Varying a minibinder against a DUF7662 domain-containing protein

A phenylalanine in a loop, with a proline beside it, is the landmark of this site on the target, a DUF7662 domain-containing protein. Nearby helices add a tyrosine and a leucine to the nonpolar surface, along with a polar glutamine and a charged glutamate. The structures and binding outcomes described here all come from computational prediction, and none is measured.

Target sequence: MVHTRQKKYDTITHYLKTNGGSQVTLTFTQFDELLFPHSGLPKTAKTDVDWWANDYKHPEKGAYGWLNASYQVVQVNLEKEYVVFNKLLKSAWYV

Starting binder sequence: SFIANASRAIRRRMIRFAAKLMHDVGASDAPSADLERMFSRFSDRQLSRAIFEIVVRRLALRNQ

Co-folded model of the target and the binder:
Amino acid sequence: MVHTRQKKYDTITHYLKTNGGSQVTLTFTQFDELLFPHSGLPKTAKTDVDWWANDYKHPEKGAYGWLNASYQVVQVNLEKEYVVFNKLLKSAWYV
Amino acid sequence: SFIANASRAIRRRMIRFAAKLMHDVGASDAPSADLERMFSRFSDRQLSRAIFEIVVRRLALRNQ
């Protein structure tokens, strides 16, 4: 049974669907500003790359936000504090 | 999703942030106090949507 996802990351879905190109880079500050006035990224997102995993197994994390917009995280840099998303190709959609 | 109900403290922060964002994107040269008075008449949902849209505009400017 799938647990209820956090609604705050729906703002990320909206952003990516309406403003995204083939690749999107967001700093953690920019990500937090898109979430404002909801609480920003949790501490674990800023300290643990596993938080950024591209799966639906953890509805309390942010993955529903970008996966529901057809993006995947392809890079996280915790030291420089940014994340990179790629738009999923249509051919990958059928695999 | 856009917030429909904010605490008094959160709402005050939203108003101040919205006014700062308006200056950041060059959408107004009005004094911050005037912008804050304007935003103080917005509902929480209107304010949340406005902030989101201005943040998006600022991100777009940085990408040019």

In the starting model, binder helix 1 lies against the target's F36 and P37, while helix 3 covers the target's Y15, Q30, E33 and L34. Each mutant is made from the running best, initially this design, and is compared with it.

1. L59I changes a helix 3 leucine that rests against the target's Y15, Q30 and L34. Predicted binding goes up sharply, and the mutant becomes the running best. Isoleucine keeps those neighbours and also reaches the target's L26. The two side chains are isomers, so the gain probably comes from shape, with a branch nearer the backbone fitting this patch better.

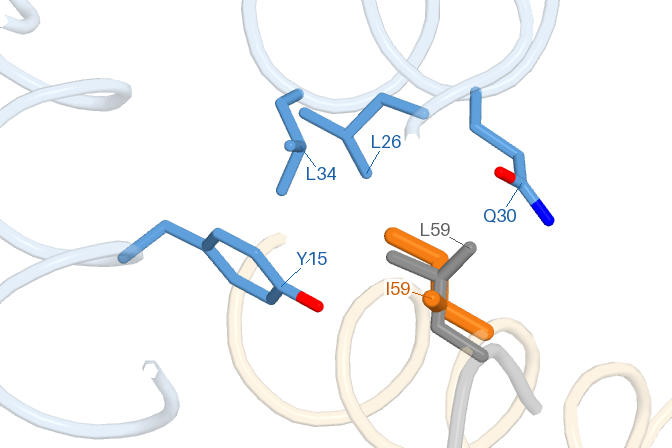
L59I is shown with the old side chain in gray, the new one in orange and the target's Y15, L26, Q30 and L34 in blue. Throughout, dashed lines are the polar contacts of just the one model drawn; the description keeps to bonds found in a majority of the models.

2. R62E reverses the charge of a helix 3 residue that only grazes the target's Q30. This variant's predicted grip on the target is far looser than before, and it is set aside. The model cannot place the binder with confidence, an effect that the arginine's faint contact does not explain.

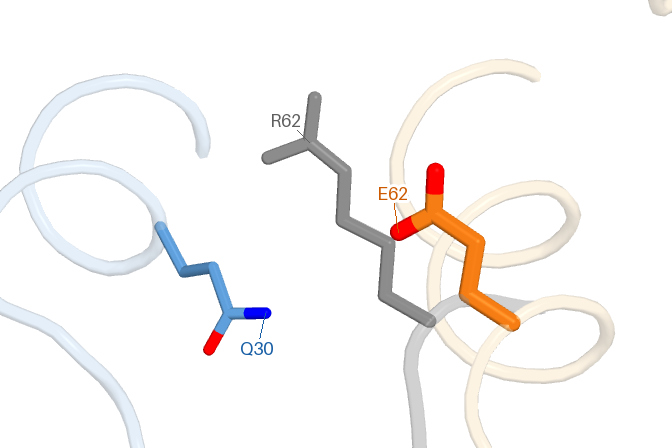
R62E is shown near the target's Q30, with the variant laid onto the earlier design's pose.

3. I3A trims a residue in the binder's opening loop that touches the target's V2 and P37. Computed affinity declines from the running best, so I3 stays. Alanine makes no lasting contact and the binder shifts, bringing its V56 against the target's N19 and taking its F52 off the target's T11. The larger side chain may help set the binder's position.

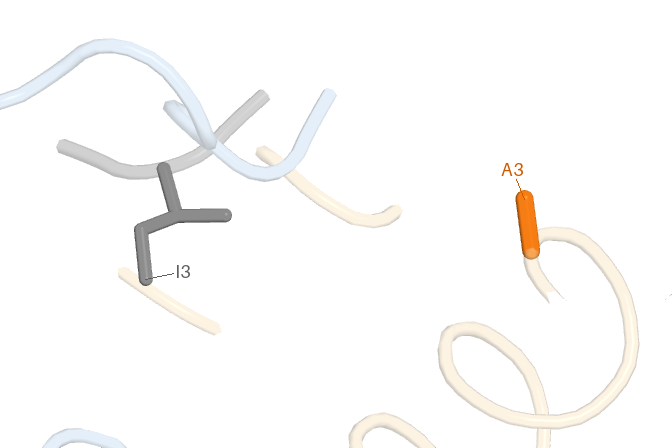
I3A is shown with the old binder laid onto the new pose.

4. R58K replaces a helix 3 arginine that forms a salt bridge with the target's E33. Modelled binding rises greatly, and the mutation is carried forward. Lysine keeps the salt bridge and also lies against that glutamate, although the binder's D24 now brings a like charge near it. A snugger fit around the same charge pair is the likely benefit.

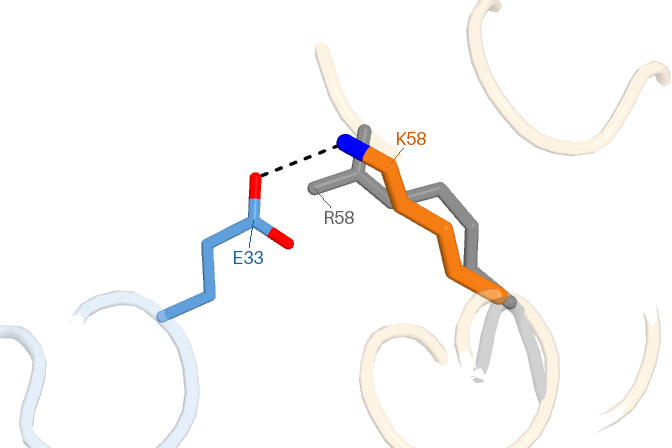
R58K is shown beside the target's E33.

5. S1N+F2N alters the binder's tip, where S1 makes a backbone hydrogen bond to the target's Q6 and F2 brushes the target's Q6 and H14. The expected grip is about as tight as before, and the running best is unchanged. Neither asparagine holds a steady contact, and the binder's I3 leaves the target's P37, suggesting that these particular contacts contribute little.

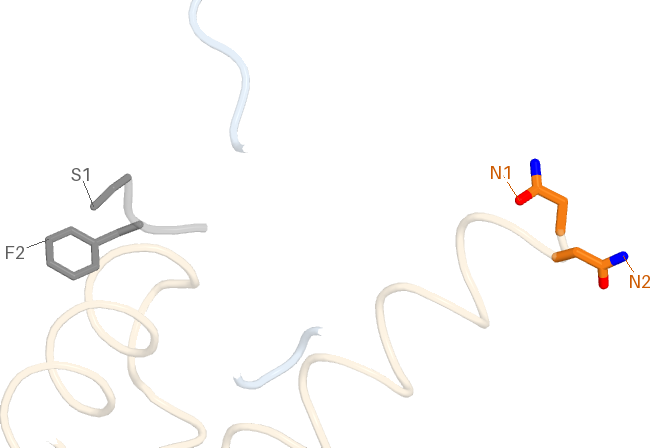
S1N+F2N is shown with the old binder superimposed on the new pose.

6. R62E is now made in the design carrying K58, where the binder's R62 still skims the target's Q30. Predicted affinity falls far below the running best, and the mutant is dropped. Again no reliable binding pose emerges, and the contacts offer no clear cause.

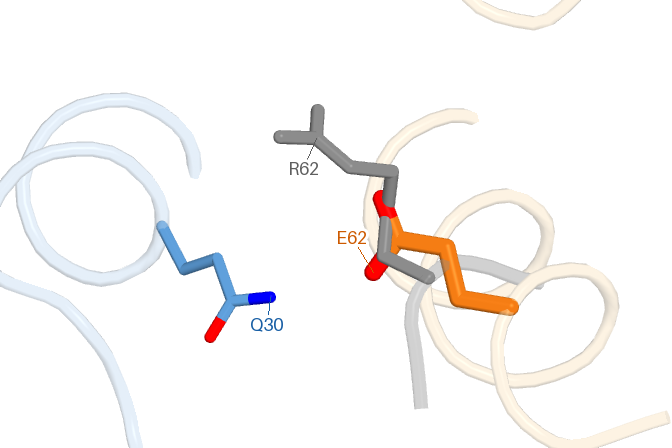
The R62E variant is overlaid on the earlier design's pose, next to the target's Q30.

7. V55I+V56S changes adjacent helix 3 valines, the first touching the target's E33 and L34 and the second its Y15 and N19. Computed binding goes down, so both valines stay. The binder's I55 keeps the same partners, while S56 retains only the target's Y15. Serine may cover the ring less well, or isoleucine may crowd its neighbours, but the two effects cannot be separated here.

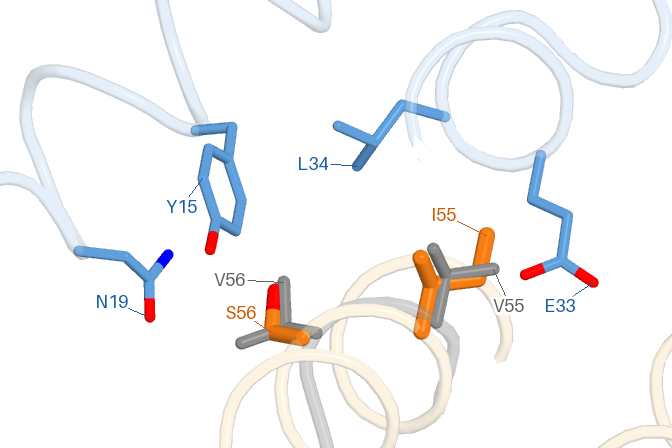
V55I+V56S is shown with the target's Y15, N19, E33 and L34.

8. I10T+R62E changes a helix 1 isoleucine lying on the target's P37, together with the arginine at the edge of the target's Q30. The modelled grip is tighter than before, and both mutations enter the running best. T10 still meets the proline, and E62 forms a hydrogen bond with the glutamine. The target's E33 now has the binder's E62 as a nearby like charge in place of D24. This mutant differs from mutant 6 only by I10T, so threonine appears to make E62 acceptable, though the contacts do not show how. Whether I10T would help alone is untested.

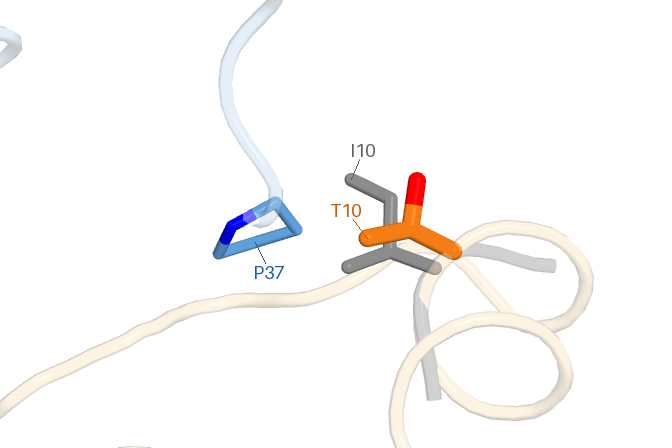
I10T is shown against the target's P37.

9. T10L replaces the binder's new threonine, which sits against the target's P37. Expected affinity declines steeply, and T10 is retained. The leucine variant has no dependable pose. Threonine and isoleucine both branch next to the backbone and both can sit here, so leucine's different shape may be the difficulty.

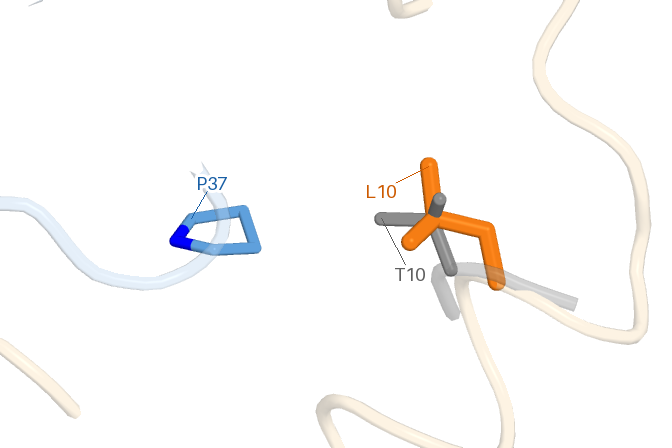
T10L is shown near the target's P37, with the variant placed on the earlier design's pose.

10. R13V removes a helix 1 arginine that lies along the target's F36 and hydrogen-bonds to the backbone of its P37. Predicted binding drops heavily, so R13 stays. The binder's placement becomes uncertain, plausibly because valine has neither the length to reach the loop nor a side-chain donor for that bond.

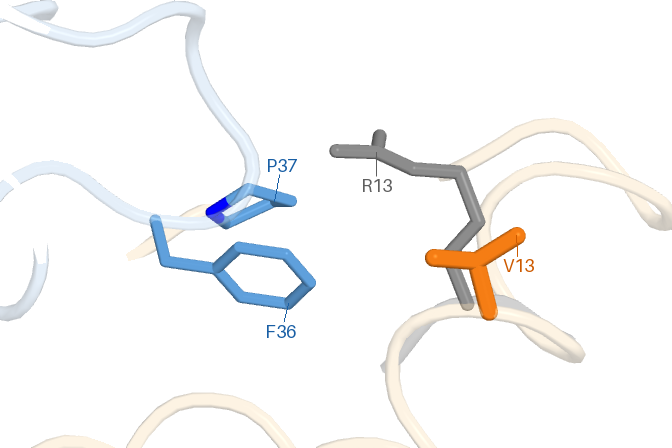
R13V is shown with the target's F36 and P37, the variant laid onto the earlier design's pose.

11. I59V takes one carbon from the binder side chain nestled among the target's Y15, L26, Q30 and L34. The computed grip is much looser, and I59 is kept. Valine loses the target's L26 and L34. Elsewhere, the binder's F52 also leaves that L34, and its R13 loses the hydrogen bond to the target's loop. Taken with mutant 1, this suggests that the patch needs both isoleucine's branching and its full length.

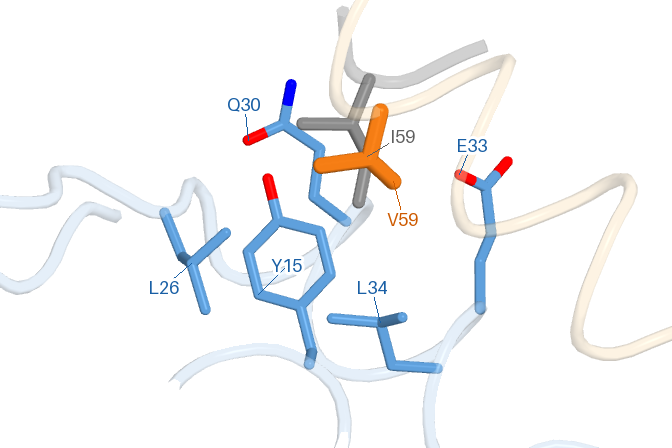
I59V is shown among the target's Y15, L26, Q30, E33 and L34.

12. M14Y puts a ring in place of a helix 1 methionine that touches the target's F36 and P37. Modelled affinity shows a large decline from the running best, which keeps M14. Tyrosine touches the same pair, but the binder's T10 and R13 lose their hold on that loop. The rigid ring probably pushes these neighbours away from the target.

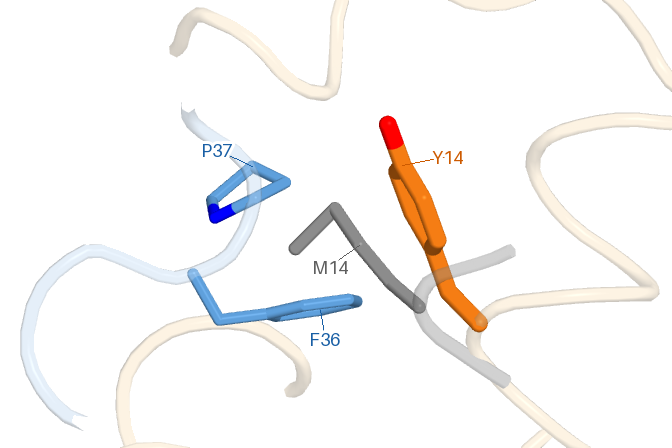
M14Y is shown beside the target's F36 and P37.

13. M14T shortens the same methionine, which spans the target's F36 and P37. Binding is predicted to go far down, and the mutant is discarded. Threonine reaches only the phenylalanine, and the binder's I51 loses contact with that ring. Since a bulkier and a shorter residue both fare poorly, methionine's flexible reach seems to matter.

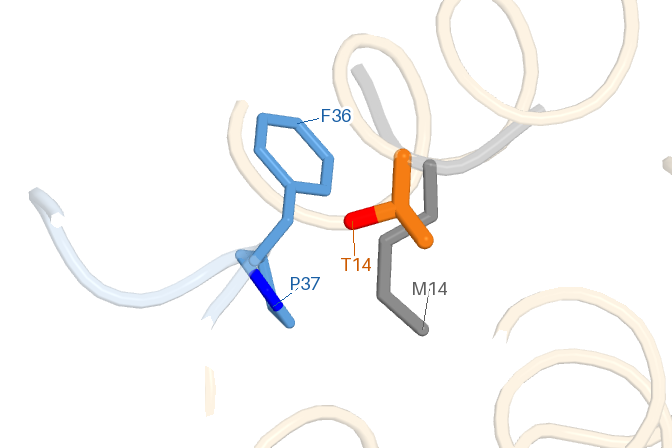
M14T is shown beside the target's F36 and P37.

14. F2A removes a ring in the binder's opening loop that now rests on the target's H14. The predicted grip is hardly tighter or looser, and the running best stands. Alanine has no stable partner, and the binder's I51 slips off the target's F36. As in mutant 5, the binder's F2 appears dispensable.

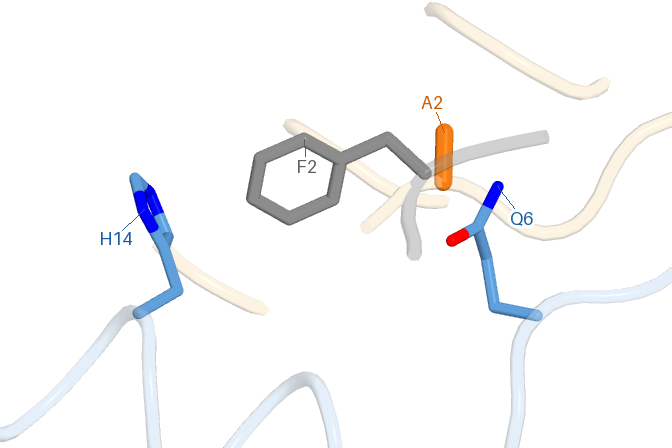
F2A is shown with the target's Q6 and H14.

15. F17Y adds a hydroxyl to a helix 1 ring that meets the target's F36. Computed affinity shows no real departure from the running best, and the mutation is not adopted. Tyrosine preserves the ring contact, and the binder's N63 gains a hydrogen bond to the target's Q30. Either aromatic residue seems to serve.

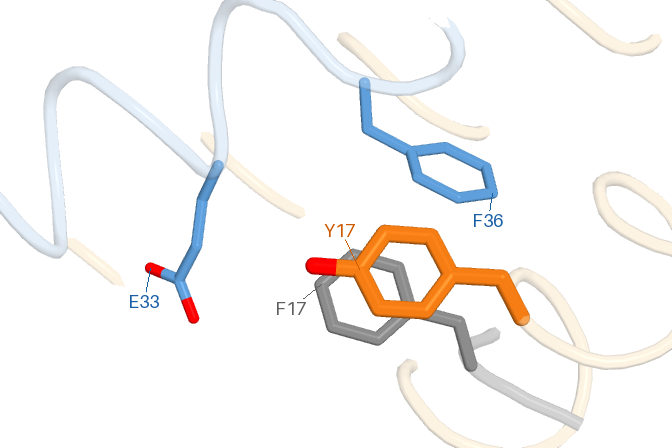
F17Y is shown near the target's E33 and F36.

16. A19T changes a helix 1 alanine that has no regular contact with the target. Expected binding stays about level, and A19 remains. Threonine does not engage the target either, which probably accounts for the indifference.

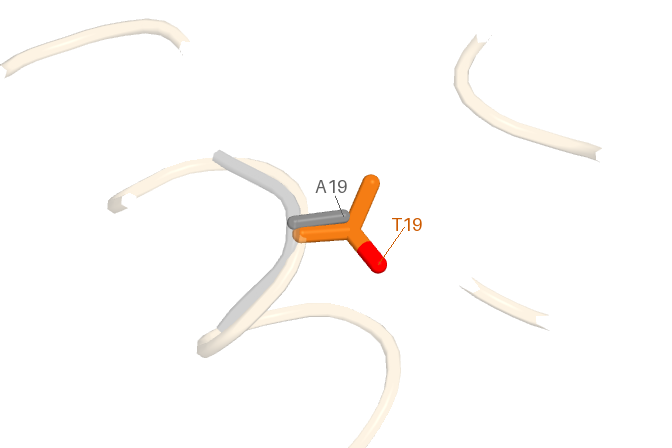
A19T is shown in close-up, with no target residue near enough to be drawn.

17. I51W+N63Q changes two helix 3 residues: I51 contacts the target's F36, and N63 lightly meets the target's T25 and Q30. The modelled grip is far looser, and neither mutation is kept. W51 stays on the phenylalanine and hydrogen-bonds to the target's backbone at E33, while Q63 bonds to it at T25. However, the binder's R13 loses its bond to the target's P37. Tryptophan's bulk may disturb the fit around the loop, but neither mutation is tested alone.

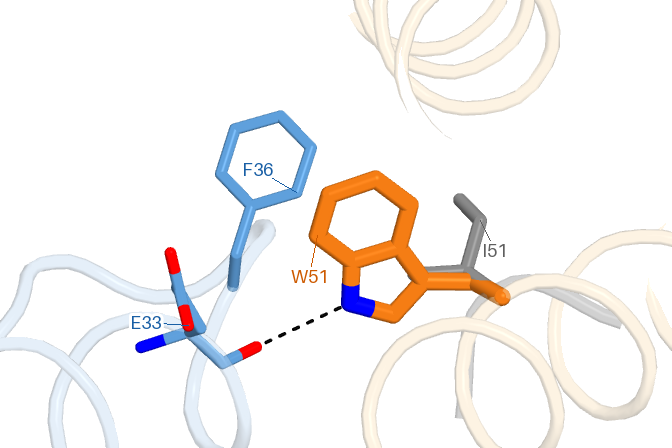
I51W is shown with the target's E33 and F36.

The best design overall is mutant 8, which carries I10T+R58K+L59I+R62E relative to the start. It is predicted to bind far better than the starting design, and its interface is modelled with confidence.

Final binder sequence: SFIANASRATRRRMIRFAAKLMHDVGASDAPSADLERMFSRFSDRQLSRAIFEIVVRKIALENQ

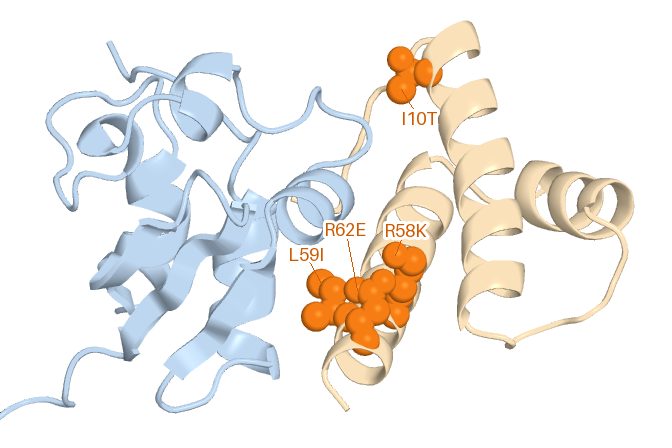
The final complex is shown with the target in pale blue, the binder in pale orange and the side chains that differ from the start as orange spheres.

Against the target's F36 and P37 loop, the predictions favor a closely fitted set of binder residues: a compact threonine at 10, an arginine at 13 that reaches the backbone, a flexible methionine at 14 and either phenylalanine or tyrosine at 17, with I51 alongside. Over the target's Y15 and L34, they favor nonpolar cover from the binder's F52, V55 and V56, and especially isoleucine at 59 over leucine or valine. At the polar edge, lysine at binder position 58 suits the target's E33 better than arginine does. Glutamate at binder position 62 can bond to the target's Q30, but is favored only in company with T10.

The predictions argue against shortening binder residues 13, 14 or 59, against leucine at 10, and against bulky replacements near the target's loop that cost the binder's R13 its hydrogen bond, even when new bonds form elsewhere. They also favor keeping the binder's I3, while the changes tried at its positions 1, 2 and 19 make little difference.